# Editing a minibinder against an integron gene cassette protein

The target is an integron gene cassette protein from Gammaproteobacteria.

Target sequence: MTQDHLLPSDDELYRRVYEIAHYLWDPIGISEHPEAHDEYSGYLVALFGRAKTGDVGAIVEYMKWAETEHMGLSFNRENAERAAKALVAWKHFIDEHA

Starting minibinder: QKKLLKHLSKKELKLLNQLNVFADAAIDLLASIGKRYENSEEAEKLIKEVAKLHEKILAKGEVTKQDVYNFGKKADSIVQKFIEKNRKKQQ

All structures and binding outcomes here are computed; none has been measured.

## Trial 1: Asp28Thr and Ile33Leu

With Asp28Thr and Ile33Leu in the binder's second helix, predicted binding is far weaker than for the starting design, which remains the parent, the best design so far. Asp28 lies against target Arg82, and Ile33 against target Tyr23. Threonine removes a negative charge beside the arginine, while leucine shifts a side-chain branch beside the ring. The variant cannot be placed reliably, and either edit could be responsible.

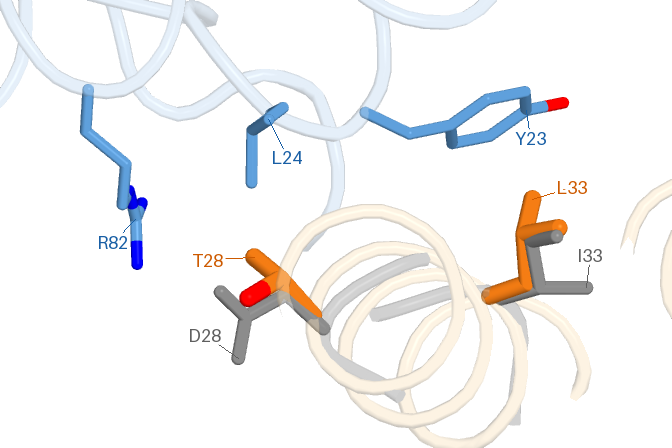
Asp28Thr and Ile33Leu overlaid on the parent's pose, with old side chains gray, new ones orange, and target Tyr23, Leu24 and Arg82 blue. Each close-up shows one of several predicted models, with close polar atoms joined by dashes; a bond that most other predictions lack is treated as absent in the text.

## Trial 2: Lys65Glu and Tyr69Glu

Lys65Glu and Tyr69Glu, in helix 4, rank lower and are dropped. In the parent, Tyr69 rests on target His97, and Lys65 grazes target Glu96 and His97. The variant's position is uncertain, but losing a ring and adding acids near Glu96 could both be costly.

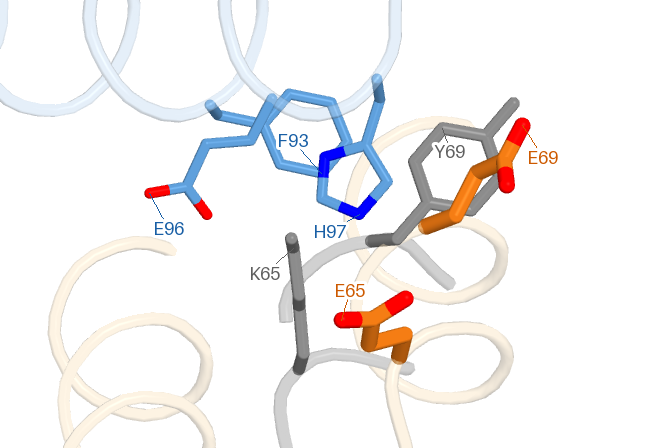
Lys65Glu and Tyr69Glu beside target Phe93, Glu96 and His97.

## Trial 3: Ser40Val

Ser40Val, in helix 3, is predicted to improve binding and gives the new parent. Neither serine nor valine touches the target consistently, so the contacts do not explain the gain. An effect on the binder's own packing is possible.

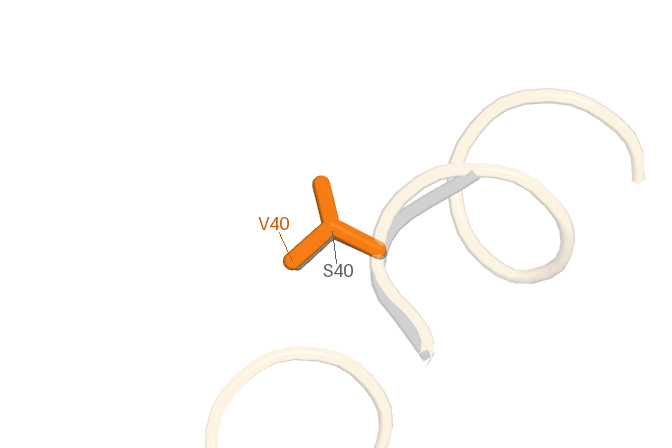
Ser40Val with the two binders overlaid, and no target residue near enough to draw.

## Trial 4: Ala25Gly and Lys73Glu

The calculation strongly disfavors Ala25Gly with Lys73Glu, and the parent stays. Ala25 in helix 2 meets target Ala86, while Lys73 in helix 4 lies along target Phe93. Glycine removes a methyl group and tends to loosen helices; glutamate offers the ring less hydrocarbon than lysine does. With no dependable model of the complex, both explanations remain conjecture.

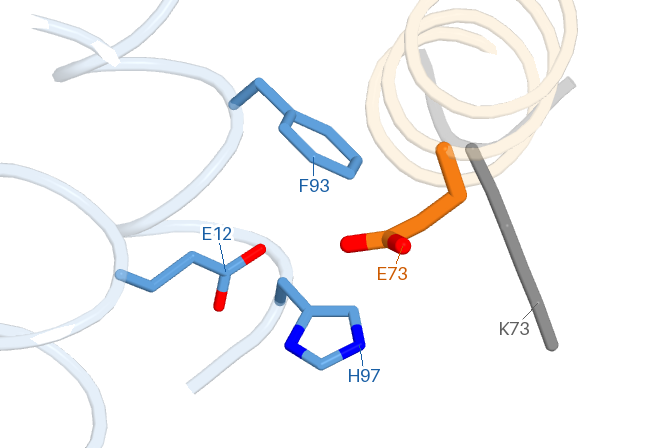
Lys73Glu overlaid on the parent's pose, with target Glu12, Phe93 and His97.

## Trial 5: Ala25Met and Asp28Glu

Ala25Met with Asp28Glu ranks far lower, so neither is kept. Both lengthen helix 2 side chains that already reach the target, at Ala86 and Arg82 respectively, and no clear binding mode emerges. Charge is preserved, which suggests a problem of fit, perhaps methionine crowding the spot where two alanines met.

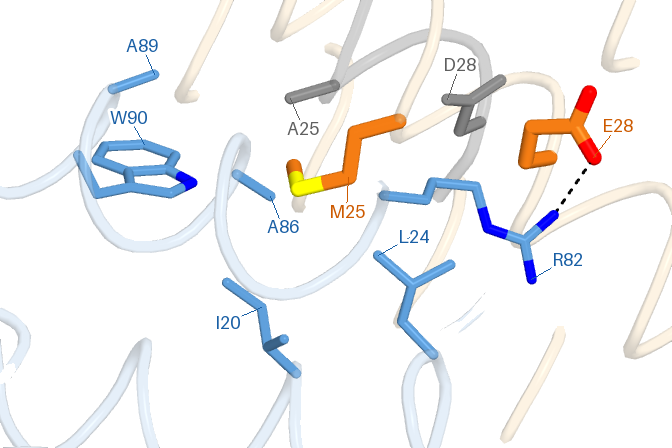
Ala25Met and Asp28Glu among target Leu24, Arg82, Ala86 and Trp90.

## Trial 6: Leu29His and Tyr69Ala

Leu29His and Tyr69Ala are predicted to impair binding severely and are discarded. Leu29, in helix 2, sits among target Tyr23, Leu24 and Trp90, a hydrophobic patch that probably suits polar histidine poorly. Alanine at 69 removes the ring that meets target His97. The variant has no trustworthy placement, and the two effects cannot be separated.

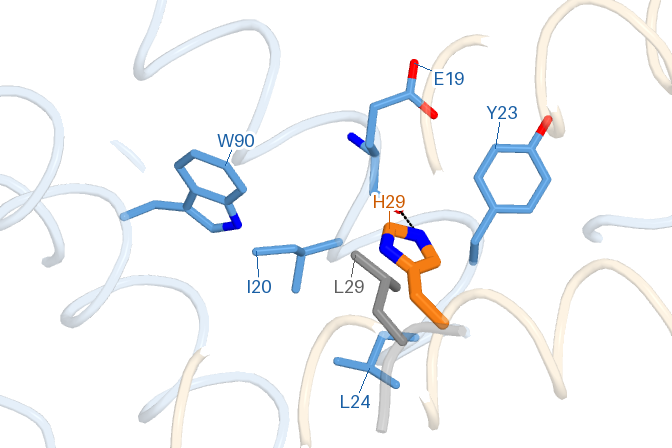
Leu29His facing target Ile20, Tyr23, Leu24 and Trp90.

## Trial 7: Gln66Glu and Gly72Val

Gln66Glu and Gly72Val, both in helix 4, make predicted binding far stronger, and both enter the parent. Position 66 has no lasting target contact before or after. Gly72 only skims target Phe93, whereas valine packs against both Trp90 and Phe93. Binder Tyr69 also picks up target Phe93, and binder Asp76 regains the contact with target Trp90 seen in the starting design. Filling a gap beside two aromatic rings is the likely explanation, although the valine is not tested alone.

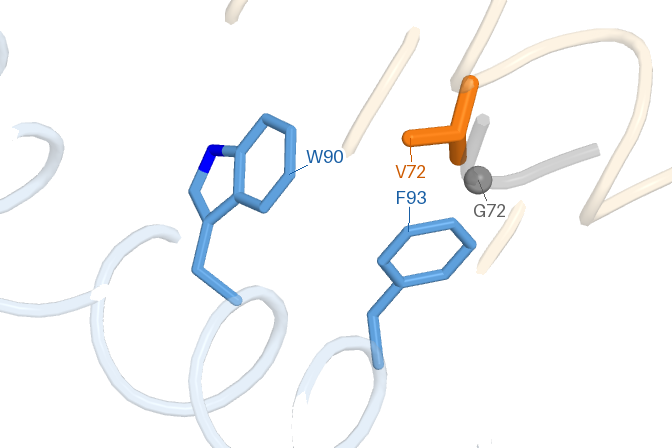
Gly72Val beside target Trp90 and Phe93.

## Trial 8: Val72Ile

Val72Ile leaves the ranking about level, so valine stays. Isoleucine keeps the contact with target Phe93 but loses Trp90, while binder Tyr37 comes to rest on target Pro34. The extra carbon seems to be accommodated without benefit.

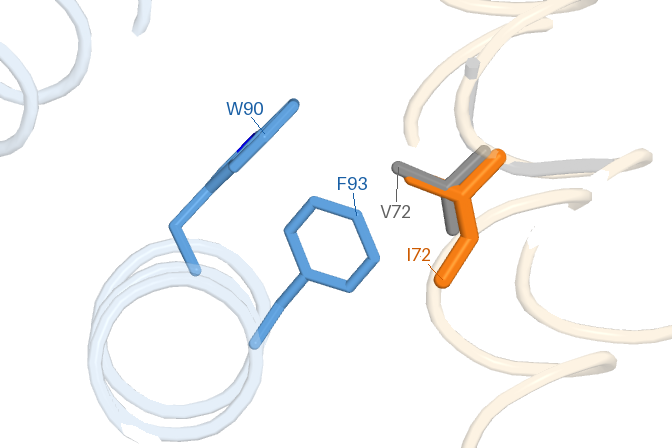
Val72Ile with target Trp90 and Phe93.

## Trial 9: Lys35His and Val72Leu

Combining Lys35His and Val72Leu gives much weaker predicted binding, and the parent is retained. Lys35, in helix 2, only brushes target Ser31 and Glu32, so suspicion falls mainly on replacing the valine against target Trp90 and Phe93. Leucine branches farther from the backbone than valine or isoleucine and may fit those rings badly. This is an inference, since the edits come together and the variant finds no convincing pose.

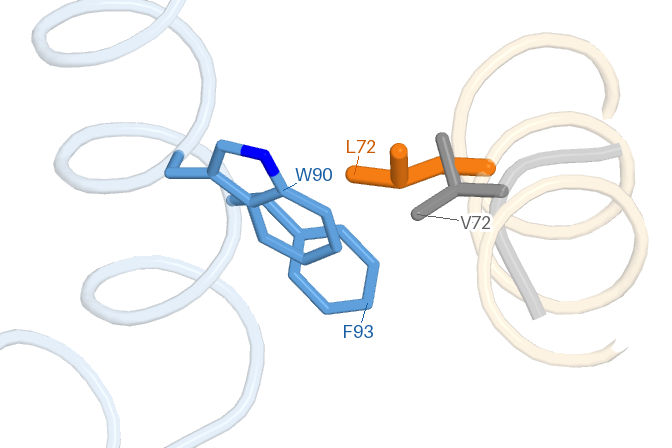
Val72Leu next to target Trp90 and Phe93.

## Trial 10: Leu29Ile and Ile83Leu

The pair Leu29Ile and Ile83Leu is favored by the calculation and carried forward. In this parent, Leu29 contacts only target Tyr23; isoleucine reaches Leu24 as well. In helix 4, position 83 goes from a glancing touch on that tyrosine to packing against it. Both swaps preserve size and hydrophobicity, suggesting a better match of shape around Tyr23, though neither can be credited alone.

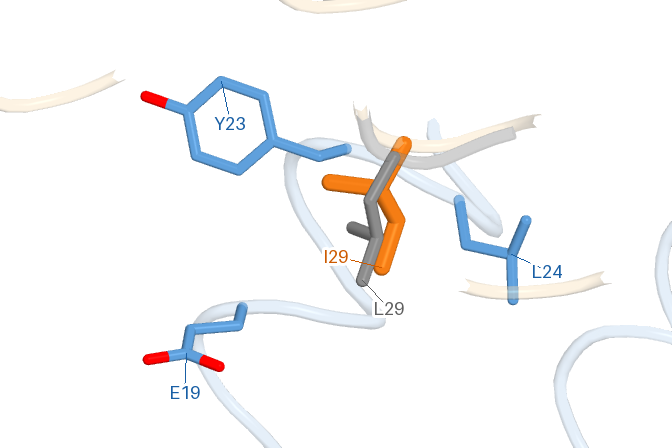
Leu29Ile near target Glu19, Tyr23 and Leu24.

## Trial 11: Val21Ile and Phe22Met

Predicted binding hardly changes with Val21Ile and Phe22Met, and these helix 2 edits are not adopted. Position 21 trades target Ala86 for Lys85 and Ala89. Methionine keeps the phenylalanine's contacts with target Ala89, Trp90 and Phe93, so a flexible hydrophobic chain can apparently stand in for the ring. Binder Arg36 gains a hydrogen bond to the backbone of target Ser31 and, along with binder Tyr37, packs against target Pro34, to no net advantage.

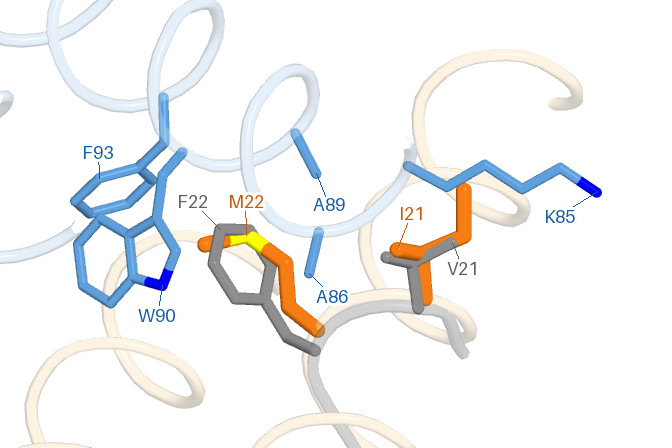
Val21Ile and Phe22Met with target Lys85, Ala86, Ala89, Trp90 and Phe93.

## Trial 12: Tyr37Phe and Lys65Glu

Tyr37Phe with Lys65Glu ranks about the same as the parent, which is kept. Position 37, in helix 2, scarcely reaches target Tyr23 with or without its hydroxyl. Position 65 exchanges a faint contact with target His97 for a place near the like charge of target Glu96. That this is tolerated points toward Tyr69Glu as the costlier edit in trial 2, albeit in a different parent.

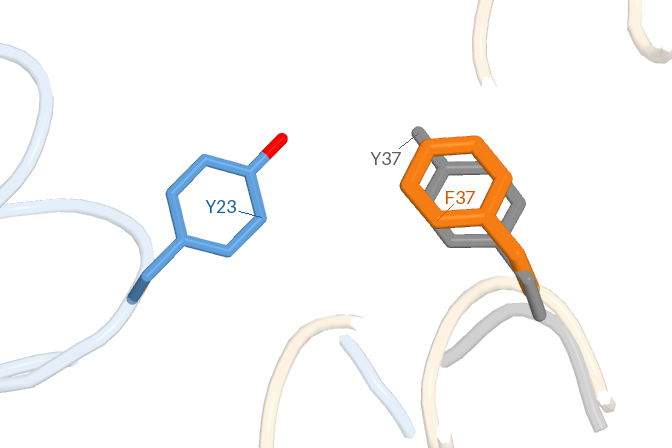
Tyr37Phe near target Tyr23.

## Trial 13: Arg36Gln and Gln80Asn

Arg36Gln and Gln80Asn are predicted to impair binding and are set aside. From helix 2, Arg36 lies on target Ile30 and hydrogen-bonds to the target's loop backbone at Pro34 and Ala36; glutamine merely grazes target Tyr23 and Ser31. In helix 4, Gln80 hydrogen-bonds to target Glu19, whereas asparagine hardly reaches Glu19 or Arg16. Both replacements appear too short to keep the original bonds.

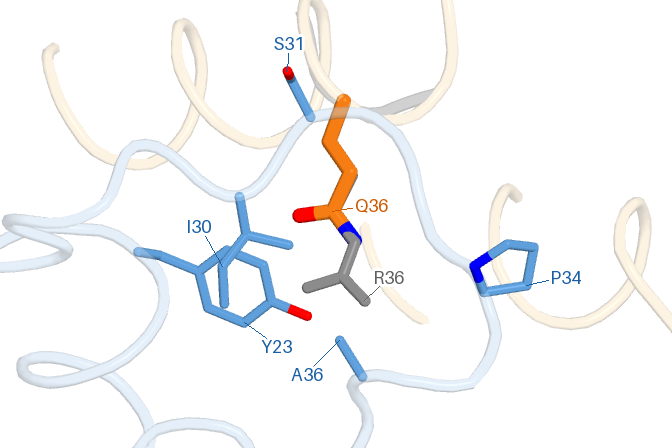
Arg36Gln with target Tyr23, Ile30, Ser31, Pro34 and Ala36.

## Trial 14: Lys65Ala and Tyr69Lys

Lys65Ala together with Tyr69Lys ranks lower, leaving the parent in place. Alanine gives up only a marginal contact with target His97. Tyr69 spans target Phe93 and His97, but lysine holds just His97, and a new salt bridge from binder Lys35 to target Glu32 does not make up the difference. Lost aromatic packing is the likelier cause.

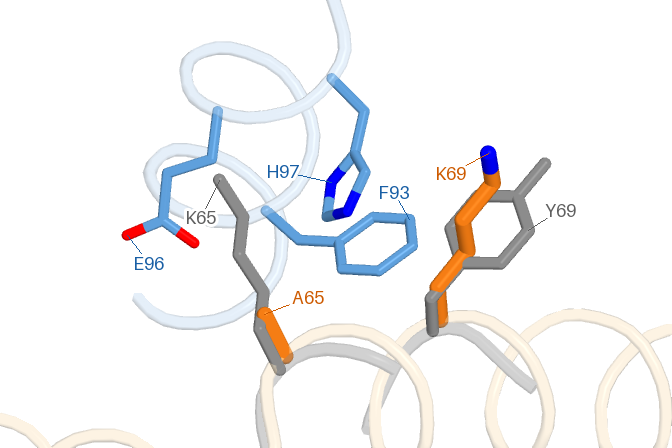
Lys65Ala and Tyr69Lys beside target Phe93, Glu96 and His97.

## Trial 15: Asp28Trp and Arg36Ile

Asp28Trp and Arg36Ile leave predicted binding essentially unchanged and are not carried forward. Tryptophan still lies against target Leu24 and Arg82 but gives up the aspartate's salt bridge to Arg82. Isoleucine cannot make the arginine's hydrogen bonds to the loop and settles on target Tyr23 and Ser31. New salt bridges, from binder Asp24 to target Arg82 and binder Lys65 to target Glu96, may help offset those losses.

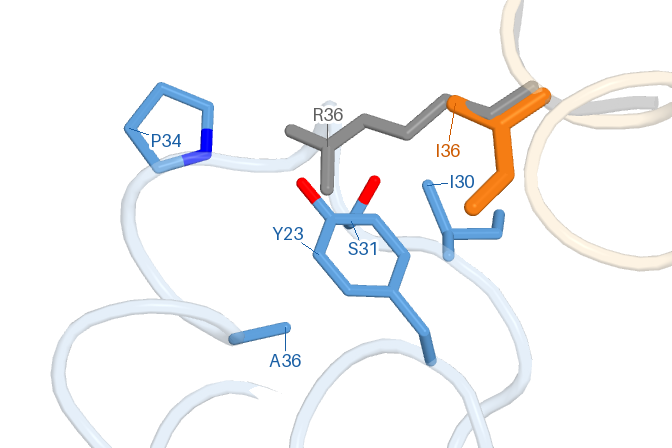
Arg36Ile among target Tyr23, Ile30, Ser31, Pro34 and Ala36.

## Trial 16: Phe22Tyr and Tyr69Arg

Phe22Tyr with Tyr69Arg is heavily disfavored by the calculation, and the parent stands. The first adds a hydroxyl where Phe22 nestles among target Ala89, Trp90 and Phe93; the second replaces the ring on target Phe93 and His97 with a charged chain. Either could disturb this largely nonpolar surface, but the modelled complex is too uncertain to say which.

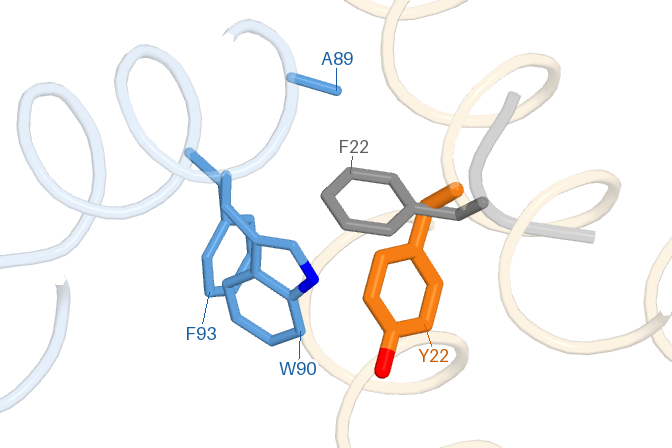
Phe22Tyr facing target Ala89, Trp90 and Phe93.

## Trial 17: Ile33Val

Ile33Val ranks roughly even with the parent, so isoleucine remains. Both side chains pack against target Tyr23, suggesting that isoleucine's extra carbon is dispensable. Both also branch at the beta carbon, unlike the leucine of trial 1, though that paired trial cannot establish a preference.

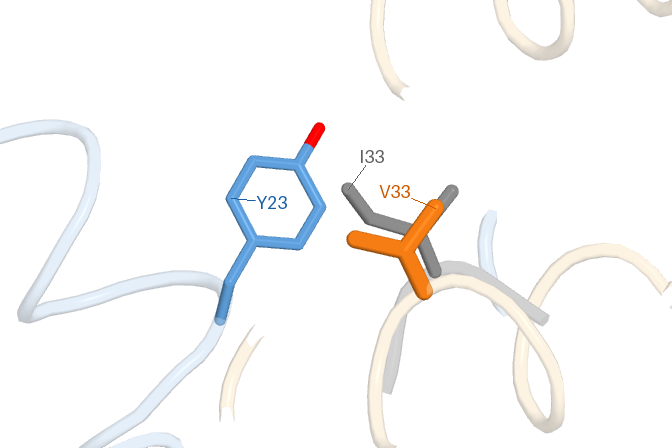
Ile33Val beside target Tyr23.

## The best design

The best design comes from trial 10 and carries Leu29Ile, Ser40Val, Gln66Glu, Gly72Val and Ile83Leu. It ranks far higher than the start, and its interface is predicted with confidence.

Final sequence: QKKLLKHLSKKELKLLNQLNVFADAAIDILASIGKRYENVEEAEKLIKEVAKLHEKILAKGEVTKEDVYNFVKKADSIVQKFLEKNRKKQQ

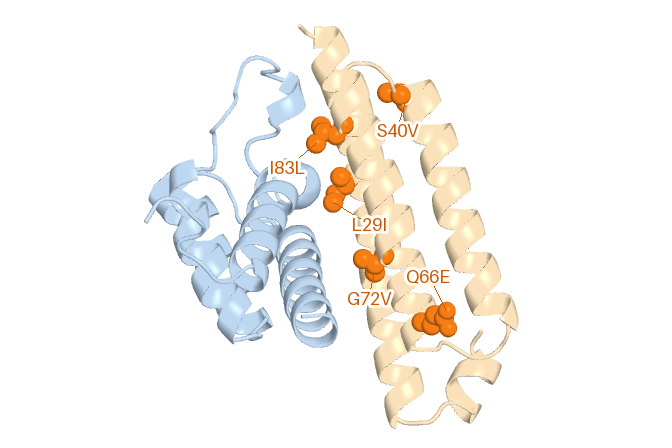
The final complex, with the target pale blue, the binder pale orange and side chains that differ from the start as orange spheres.

## What this target wants from a binder

The predictions favor closely fitted hydrophobic side chains from helices 2 and 4 on two target patches. Around target Trp90, Phe93 and His97, they favor phenylalanine or methionine at binder position 22, tyrosine at 69, and beta-branched valine or isoleucine at 72. Around target Tyr23 and Leu24, they favor binder Ile29 paired with Leu83, and isoleucine or valine at 33. Away from the interface, valine is preferred to serine at 40.

Polar contacts complete the modelled interface: binder Asp28 and Asp76 form salt bridges with target Arg82 and Arg16 respectively, binder Gln80 hydrogen-bonds to target Glu19, and binder Ser32 and Arg36 bond to the target's backbone. Hydrophobic replacements at 28 and 36 together are tolerated, but shortening 36 and 80 to glutamine and asparagine is disfavored.

The predictions also argue against leucine at binder position 72, added polarity at 22 or 29, glycine or methionine at 25, and loss of the ring at 69. Each of these cautions rests on paired edits; the one about Tyr69 has the most support, since every variant replacing it ranks lower.